Q: What is the starting design, and how does it sit?

A: It is a nanobody, numbered sequentially, against a bacterial acyl carrier protein. All structures and binding outcomes here are computed, not measured.

Target: MDRNGLRRELLELLYQDTGQRYEHLEDCVTLREGLGLDSVDLVSLVMQIESRYQIRLDSKELQSVEKVGDLLDLLERKVVASPAARAA

Starting nanobody: QVQLVESGGRLVQTGGSLRLSCAASGDTLGIYILGWFRQAPGKEREFVAAIFSSDGSTYYADSVAGRFTISRDNAKNTVALQMNSLKPEDTAIYYCAAKQRGPGGRSSTYWGQGTQVTVSS

Predicted starting complex, target first:
């Protein structure tokens, strides 16, 4: 899964979570102000990501996530470089 | 509309246990996430725990993992937070939250008024 693939899946999860279609999910857009996500939306998004990719996102890792790009960077690390890839 | 009412907050000693409850009433059809957040004086509200209604999947903040358990009573439209091994840093107002999918697929978020938990040293 490359970054553009992760971005497309993130768009679908956001639609499933909020009911809104986001036309552009640029890296510089903030999750709260730019996308209008509240605290429950952010938790829901994290839970859906963990379920979809079978990964764990620690709260320490999430503390530095403010923008779409921050989340995509984290997902690239966790999905591409997962413990399962190391064990394979 | 959904109304959320928390209960069970009180003063407890360090190392003690406490169970919070949140009752959802009103038009509860379409609620798909229930959870707990907390806010200590001078701090921003922070996530504690959440549960998906569909499959019961749970998620916890690192600060409470292993000590707190979220559960749902499927008969009573309630969610509970069992808090064990309480620490002074757990002192906060605890808020219940719910996310509901409505007509047209749009989501709405509801908050309770909060219940105070105080952990003395």
């Amino acid at each position: 899964m490359d970054r553009n693939g992760l971005r497309r899946e993130l768009l679908e999860l956001l639609y499933q979570d909020t009911g809104q279609r986001y036309e552009h999910l640029e890296d510089c857009v903030t999750l709260r102000e730019g996308l209008g996500l509240d605290s429950v939306d952010l938790v829901s998004l994290v839970m859906q990501i963990e379920s979809r990719y079978q990964i764990r996102l620690d709260s320490k890792e999430l503390q530095s996530v403010e923008k779409v790009g921050d989340l995509l960077d984290l997902l690239e690390r966790k999905v591409v470089a997962s413990p399962a890839a190391r064990a394979a | 509309q959904v109304q959320l009412v928390e209960s069970g907050g009180r003063l407890v000693q360090t190392g003690g246990s406490l169970r919070l409850s949140c009752a959802a009433s009103g038009d509860t059809l379409g609620i798909y996430i229930l959870g707990w957040f907390r806010q200590a004086p001078g701090k921003e509200r922070e996530f504690v725990a959440a549960i998906f209604s569909s499959d019961g999947s749970t998620y916890y903040a690192d600060s409470v993992a292993g000590r707190f358990t979220i559960s749902r009573d499927n008969a009573k439209n309630t969610v509970a937070l069992q808090m064990n091994s309480l620490k002074p840093e757990d002192t906060a107002i605890y808020y219940c939250a719910a996310k509901q999918r409505g007509p047209g697929g749009r989501s709405s978020t509801y908050w309770g008024q909060g219940t105070q938990v105080t952990v003395s040293s």

The nanobody's Phe37, Phe47 and Trp111 cover the target's Val40 and Val43, while its Phe52 and Tyr59 meet target Met47. In CDR3, Lys99 forms a salt bridge with target Asp41.

Q: What does R101Y+T109Y do?

A: It is predicted to weaken binding greatly. Nanobody Arg101 hydrogen-bonds to the backbone of target Gln16, and Thr109 to target Asp38. The mutant cannot be placed reliably, so what either tyrosine does is unclear.

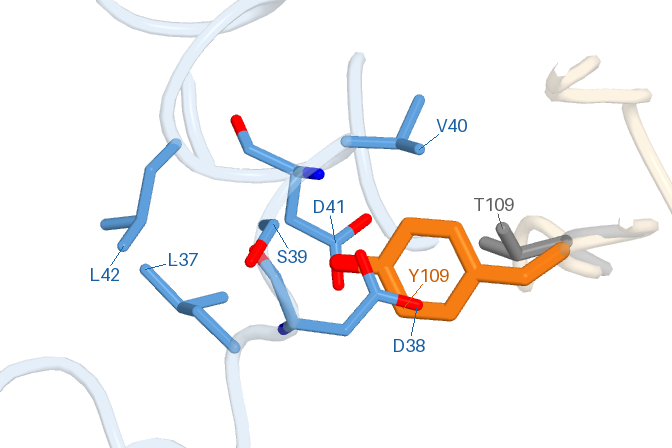
T109Y, laid onto the earlier pose near target Asp38 and Val40, with the old side chain gray, the new orange and the target blue. Here and below, any dashes link polar atoms that lie close in one sampled model; some don't hold up in repeat predictions, and the text doesn't count them.

Q: And Y59R, in CDR2?

A: Predicted binding strengthens. Like tyrosine, arginine lies against target Val46 and Met47 and hydrogen-bonds to the Leu57 backbone. It also turns a contact with target Glu50 into a salt bridge, the likely gain. This mutant becomes the template.

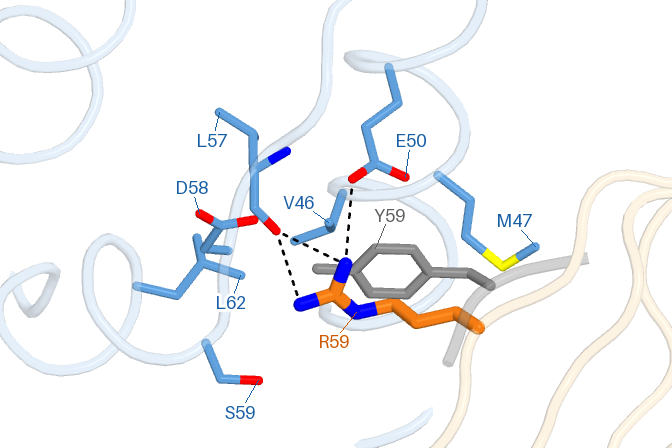
Y59R beside target Val46, Met47, Glu50 and Leu57.

Q: What about G105A, in CDR3?

A: Predicted binding is essentially unchanged. Alanine rests against target Tyr15, which glycine only grazes, but this small contact seems to add little. The template stays.

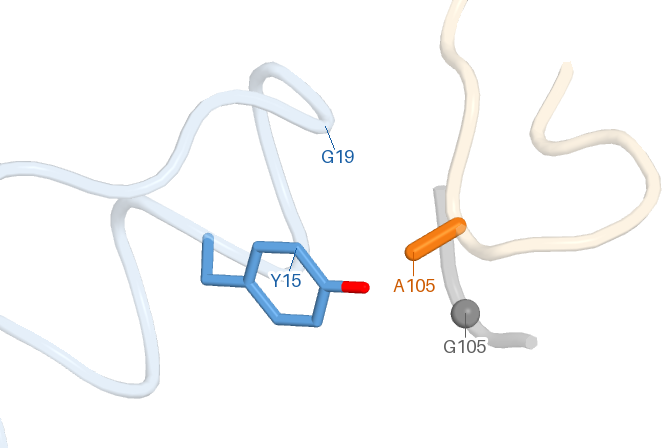
G105A near target Tyr15 and Gly19.

Q: How does I33S+S107R fare?

A: It is predicted to weaken binding sharply. In CDR1, serine trades isoleucine's packing against target Ser44 for a hydrogen bond. In CDR3, arginine leans on target Thr18, which serine only brushes. Lost nonpolar bulk may matter, but the effects cannot be separated.

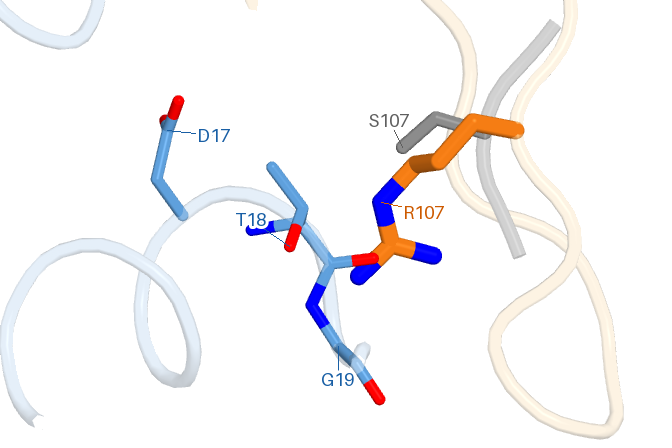
S107R near target Asp17, Thr18 and Gly19, with the old binder laid onto the new pose.

Q: What comes of F52R+R59M+G105D+T109S?

A: Binding is predicted to weaken. Nanobody Met59 loses the salt bridge to target Glu50 and the bond to Leu57's backbone, a plausible cost. Residue 52 shifts from target Gln48 to Met47 and Ser51, Asp105 hardly reaches the target, and residue 109 swaps packing against target Val40 for a hydrogen bond to Asp38.

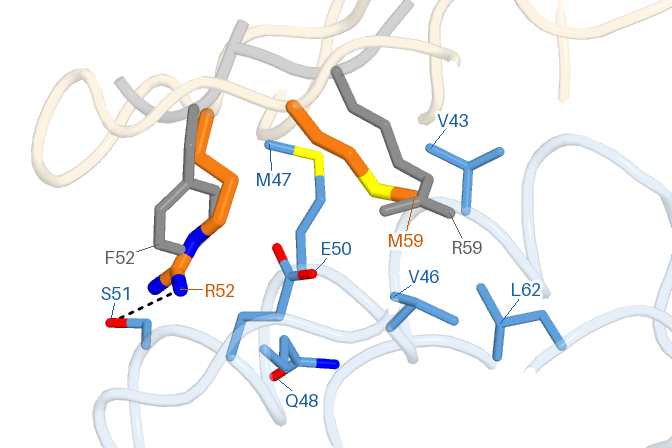
R59M and F52R near target Met47, Gln48, Glu50 and Ser51.

Q: And I33T+R59V+G105Y+R106Y?

A: Predicted binding weakens greatly, and no dependable pose emerges. Valine cannot reproduce nanobody Arg59's salt bridge, and threonine offers target Ser44 less nonpolar surface than isoleucine. Residues 105 and 106 only skim the target in the template. No single mutation can be blamed.

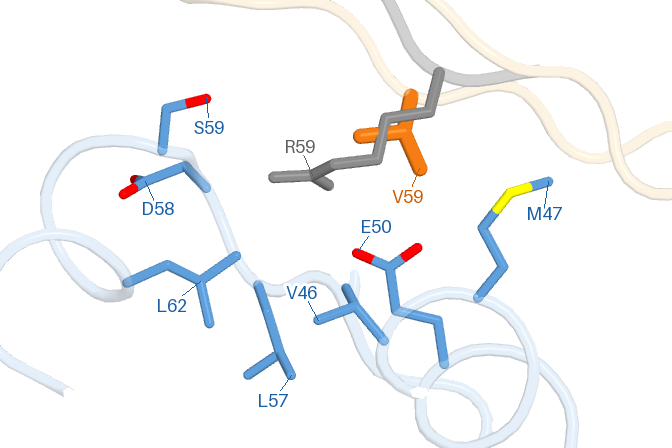
R59V with target Val46, Met47, Glu50 and Leu57.

Q: What does I33E+A50I do?

A: This pair is predicted to weaken binding. Glutamate keeps contact with target Ser44 and adds a hydrogen bond, while Ile50 extends alanine's contact with target Met47 to Val43. The added contacts do not explain the loss, though burying a charge could.

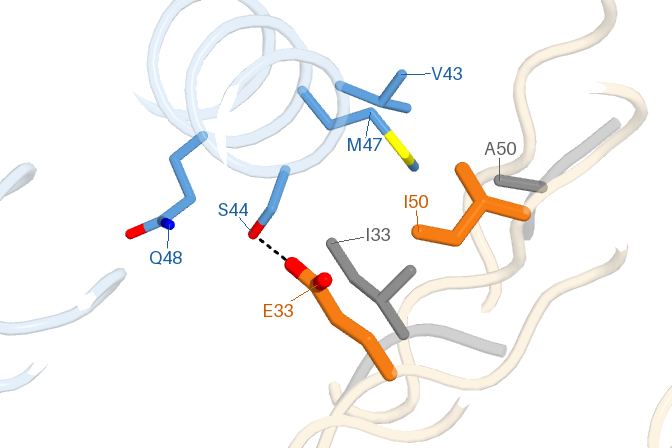
I33E and A50I beside target Val43, Ser44 and Met47.

Q: How about I33T+A50P+D55E+S107Q?

A: A large weakening is predicted. Nanobody Thr33 gives up target Ser44, and residue 55 loses its faint touch on target Ser51. Pro50 reaches target Val43 as well as Met47, and Gln107 bonds to target Thr18's backbone. These gains apparently cannot offset lost packing or possible strain from proline.

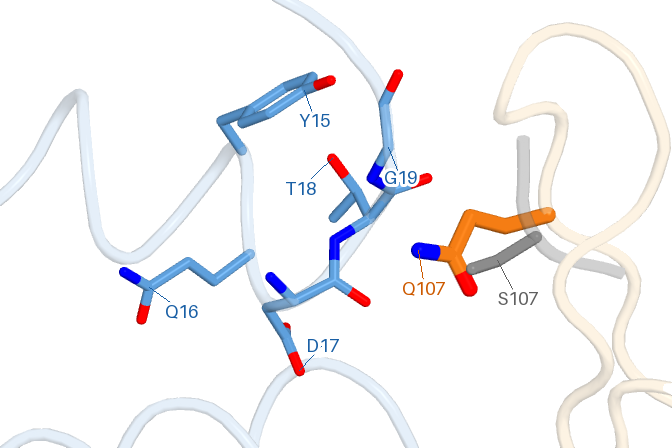
S107Q near target Asp17, Thr18 and Gly19, with the old binder laid onto the new pose.

Q: And F52Y+R101K?

A: Predicted binding holds about level, so the template stays. Tyrosine meets target Gln48 as phenylalanine does. Lysine hydrogen-bonds to the backbone of target Gln16, a residue the template's arginine only grazes. Both swaps preserve the side chain's character.

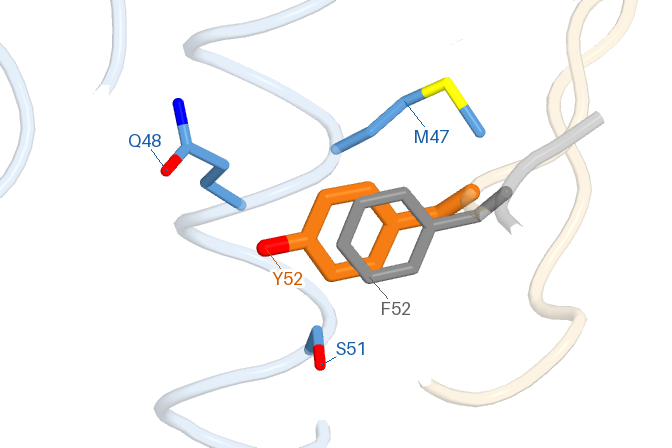
F52Y near target Met47, Gln48 and Ser51.

Q: What happens with Y32R+A50Y+F52L+D55L?

A: It is predicted to weaken binding. Nanobody residues 32 and 55 lose their light contacts, and residue 52 moves from target Gln48 to Met47. Tyr50 spreads across target Val43, Ser44 and Met47, perhaps crowding its neighbours, since Ile33 loses its packing against target Ser44 and Arg59 against target Val46.

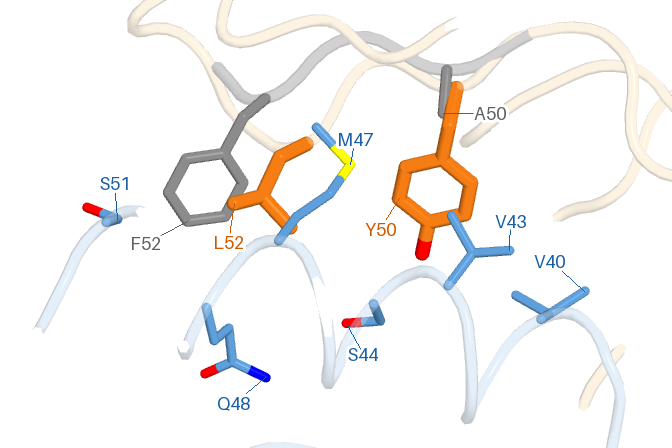
A50Y and F52L near target Val43, Ser44, Met47 and Gln48.

Q: What about I33L?

A: It is predicted to strengthen binding, and joins Y59R in the template. Leucine keeps the contact with target Ser44 and also reaches Met47, although nanobody Asp62 loses a hydrogen bond to target Ser59. Branching farther from the backbone probably fits this helix face better.

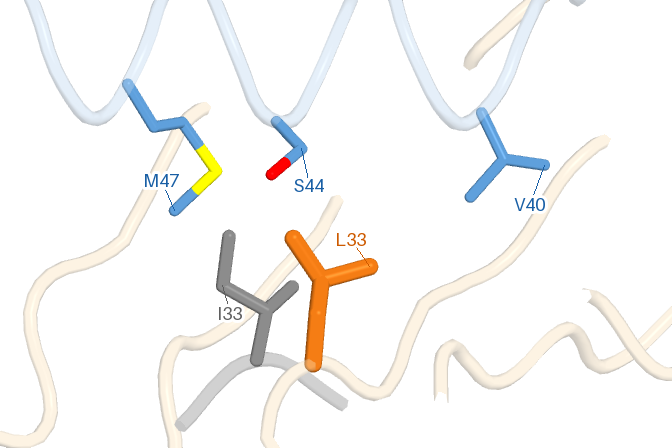
I33L beside target Val40, Ser44 and Met47.

Q: And F52M+R59Y+S107T+T109S?

A: Stronger binding is predicted, and all four carry forward. Nanobody Thr107 adds a hydrogen bond to target Thr18's backbone, and Ser109 retains threonine's contacts. Met52 keeps target Met47 but drops Gln48, while Tyr59 returns to packing against target Glu50. Elsewhere, nanobody Asp62 gains bonds to target Ser59 and Lys60. The credit cannot be divided, but the Glu50 salt bridge is evidently dispensable here.

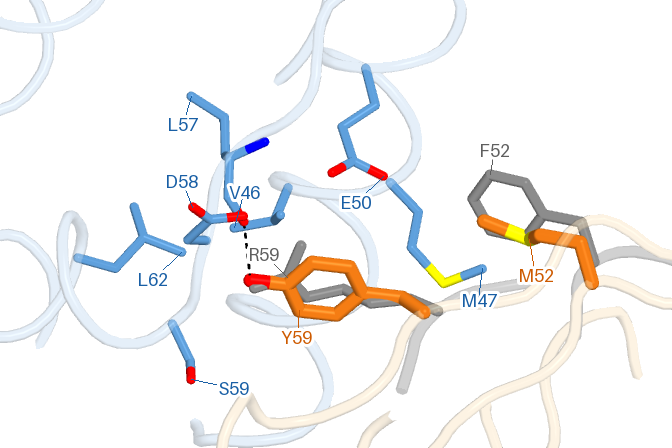
R59Y and F52M near target Val46, Met47, Glu50 and Leu57.

Q: What does S108K do?

A: Predicted binding hardly moves, and the template stays. Neither side chain makes lasting contact with the target, so the added charge seems to find no partner.

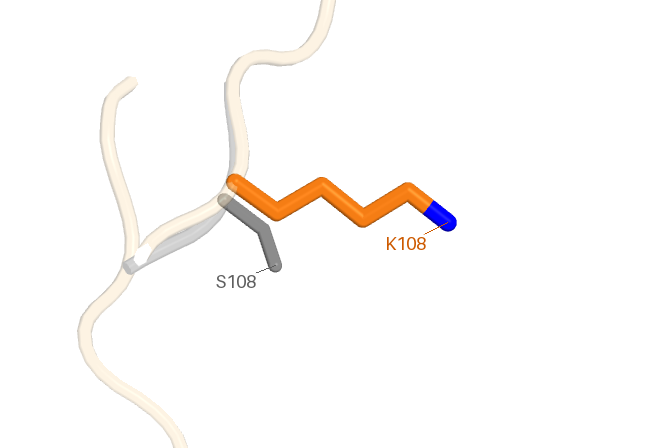
S108K, with no target residue close enough to draw.

Q: And R101I?

A: This mutation is predicted to weaken binding greatly. Isoleucine's side chain cannot replace arginine's hydrogen bond to target Gln16. Nanobody Arg106 also loses target Gly19, and Thr107 its backbone-to-backbone bond with target Thr18. A long, positive donor, whether arginine or lysine, may help anchor CDR3.

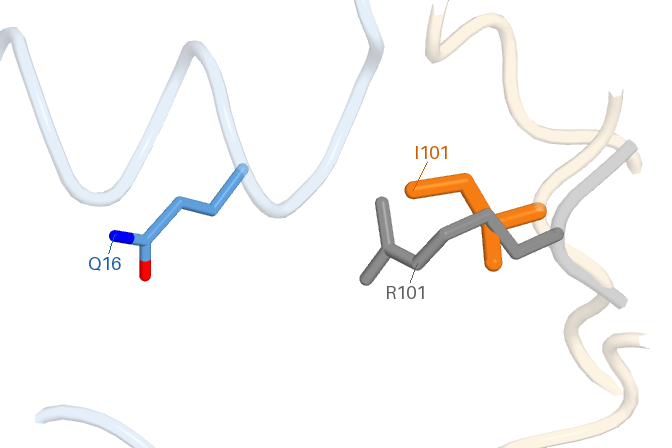
R101I beside target Gln16.

Q: How does Y32K+G104S fare?

A: Binding is predicted to strengthen, and both enter the template. Lysine settles against target Asp17, which tyrosine only brushes, while residue 104 stays clear of the target. Nanobody Lys99 trades a bond to Asp17's backbone for a salt bridge, though Thr107 loses some hydrogen bonds. Positive charge around Asp17 may help, but neither mutation is isolated, and the earlier Arg32 makes no lasting contact.

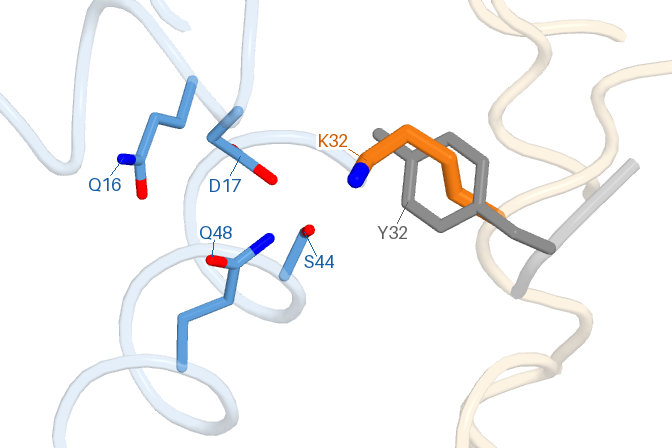
Y32K near target Gln16, Asp17, Ser44 and Gln48.

Q: What about L33K?

A: Predicted binding weakens sharply. Lysine gains a salt bridge to target Asp17, a hydrogen bond to Ser44 and contact with Met47, but loses leucine's contact with Val43. Nanobody Lys32 slips off Asp17, and Tyr59 off target Val46 and Glu50. This position seems to need nonpolar packing more than polar bonds.

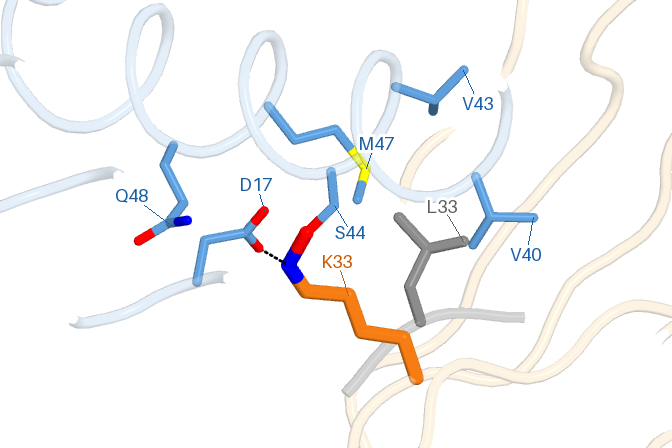
L33K among target Asp17, Val43, Ser44 and Met47.

Q: And S109T?

A: No real change in binding is predicted, so serine stays. Both side chains hydrogen-bond to target Asp38 and touch Val40, suggesting that the extra methyl matters little.

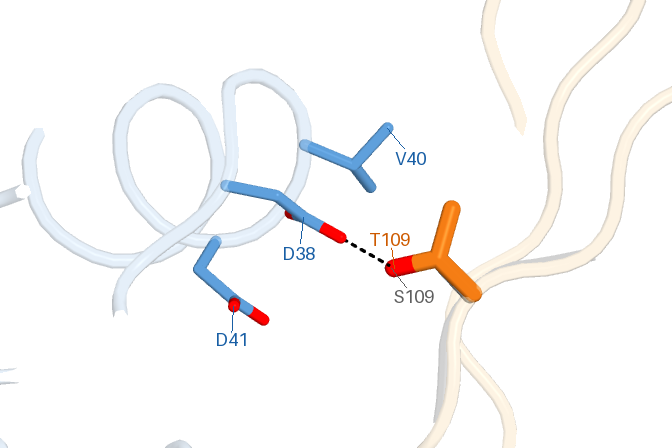
S109T beside target Asp38, Val40 and Asp41.

Q: Which design comes out best?

A: The template carrying Y32K+I33L+F52M+G104S+S107T+T109S, with Tyr59 restored. It is predicted to bind far more strongly than the start, with a confidently modelled interface.

Final nanobody: QVQLVESGGRLVQTGGSLRLSCAASGDTLGIKLLGWFRQAPGKEREFVAAIMSSDGSTYYADSVAGRFTISRDNAKNTVALQMNSLKPEDTAIYYCAAKQRGPSGRTSSYWGQGTQVTVSS

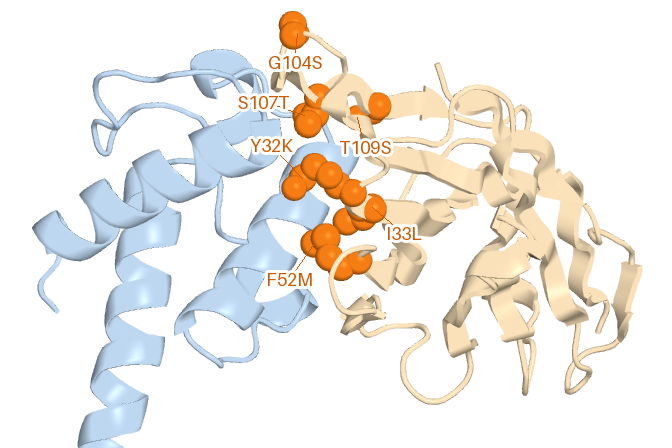
The final complex, target pale blue and nanobody pale orange, with side chains that differ from the start as orange spheres.

Q: What does this target want from a binder?

A: The predictions favor nonpolar cover for the target's helix face from Val40 to Met47, supplied by nanobody Leu33, Phe37, Phe47, Met52 and Trp111. Position 59 suits tyrosine or arginine, both long enough to lie along target Met47 and bond to Leu57's backbone. Nanobody Asp62 bonds to target Ser59 and Lys60.

Around that core, they favor lysines at nanobody 32 and 99 near target Asp17, with Lys99 also pairing with Asp41. Position 101 suits arginine or lysine for target Gln16's backbone, and small hydroxyl side chains at 107 and 109 suit target Thr18 and Asp38.

They argue against a nonpolar residue at 101 and charge at 33. Less conclusively, since these come only in combinations, they disfavor small polar residues at 33, anything larger than alanine at 50, and methionine or valine at 59. An added salt bridge is a poor trade when it disturbs the surrounding packing.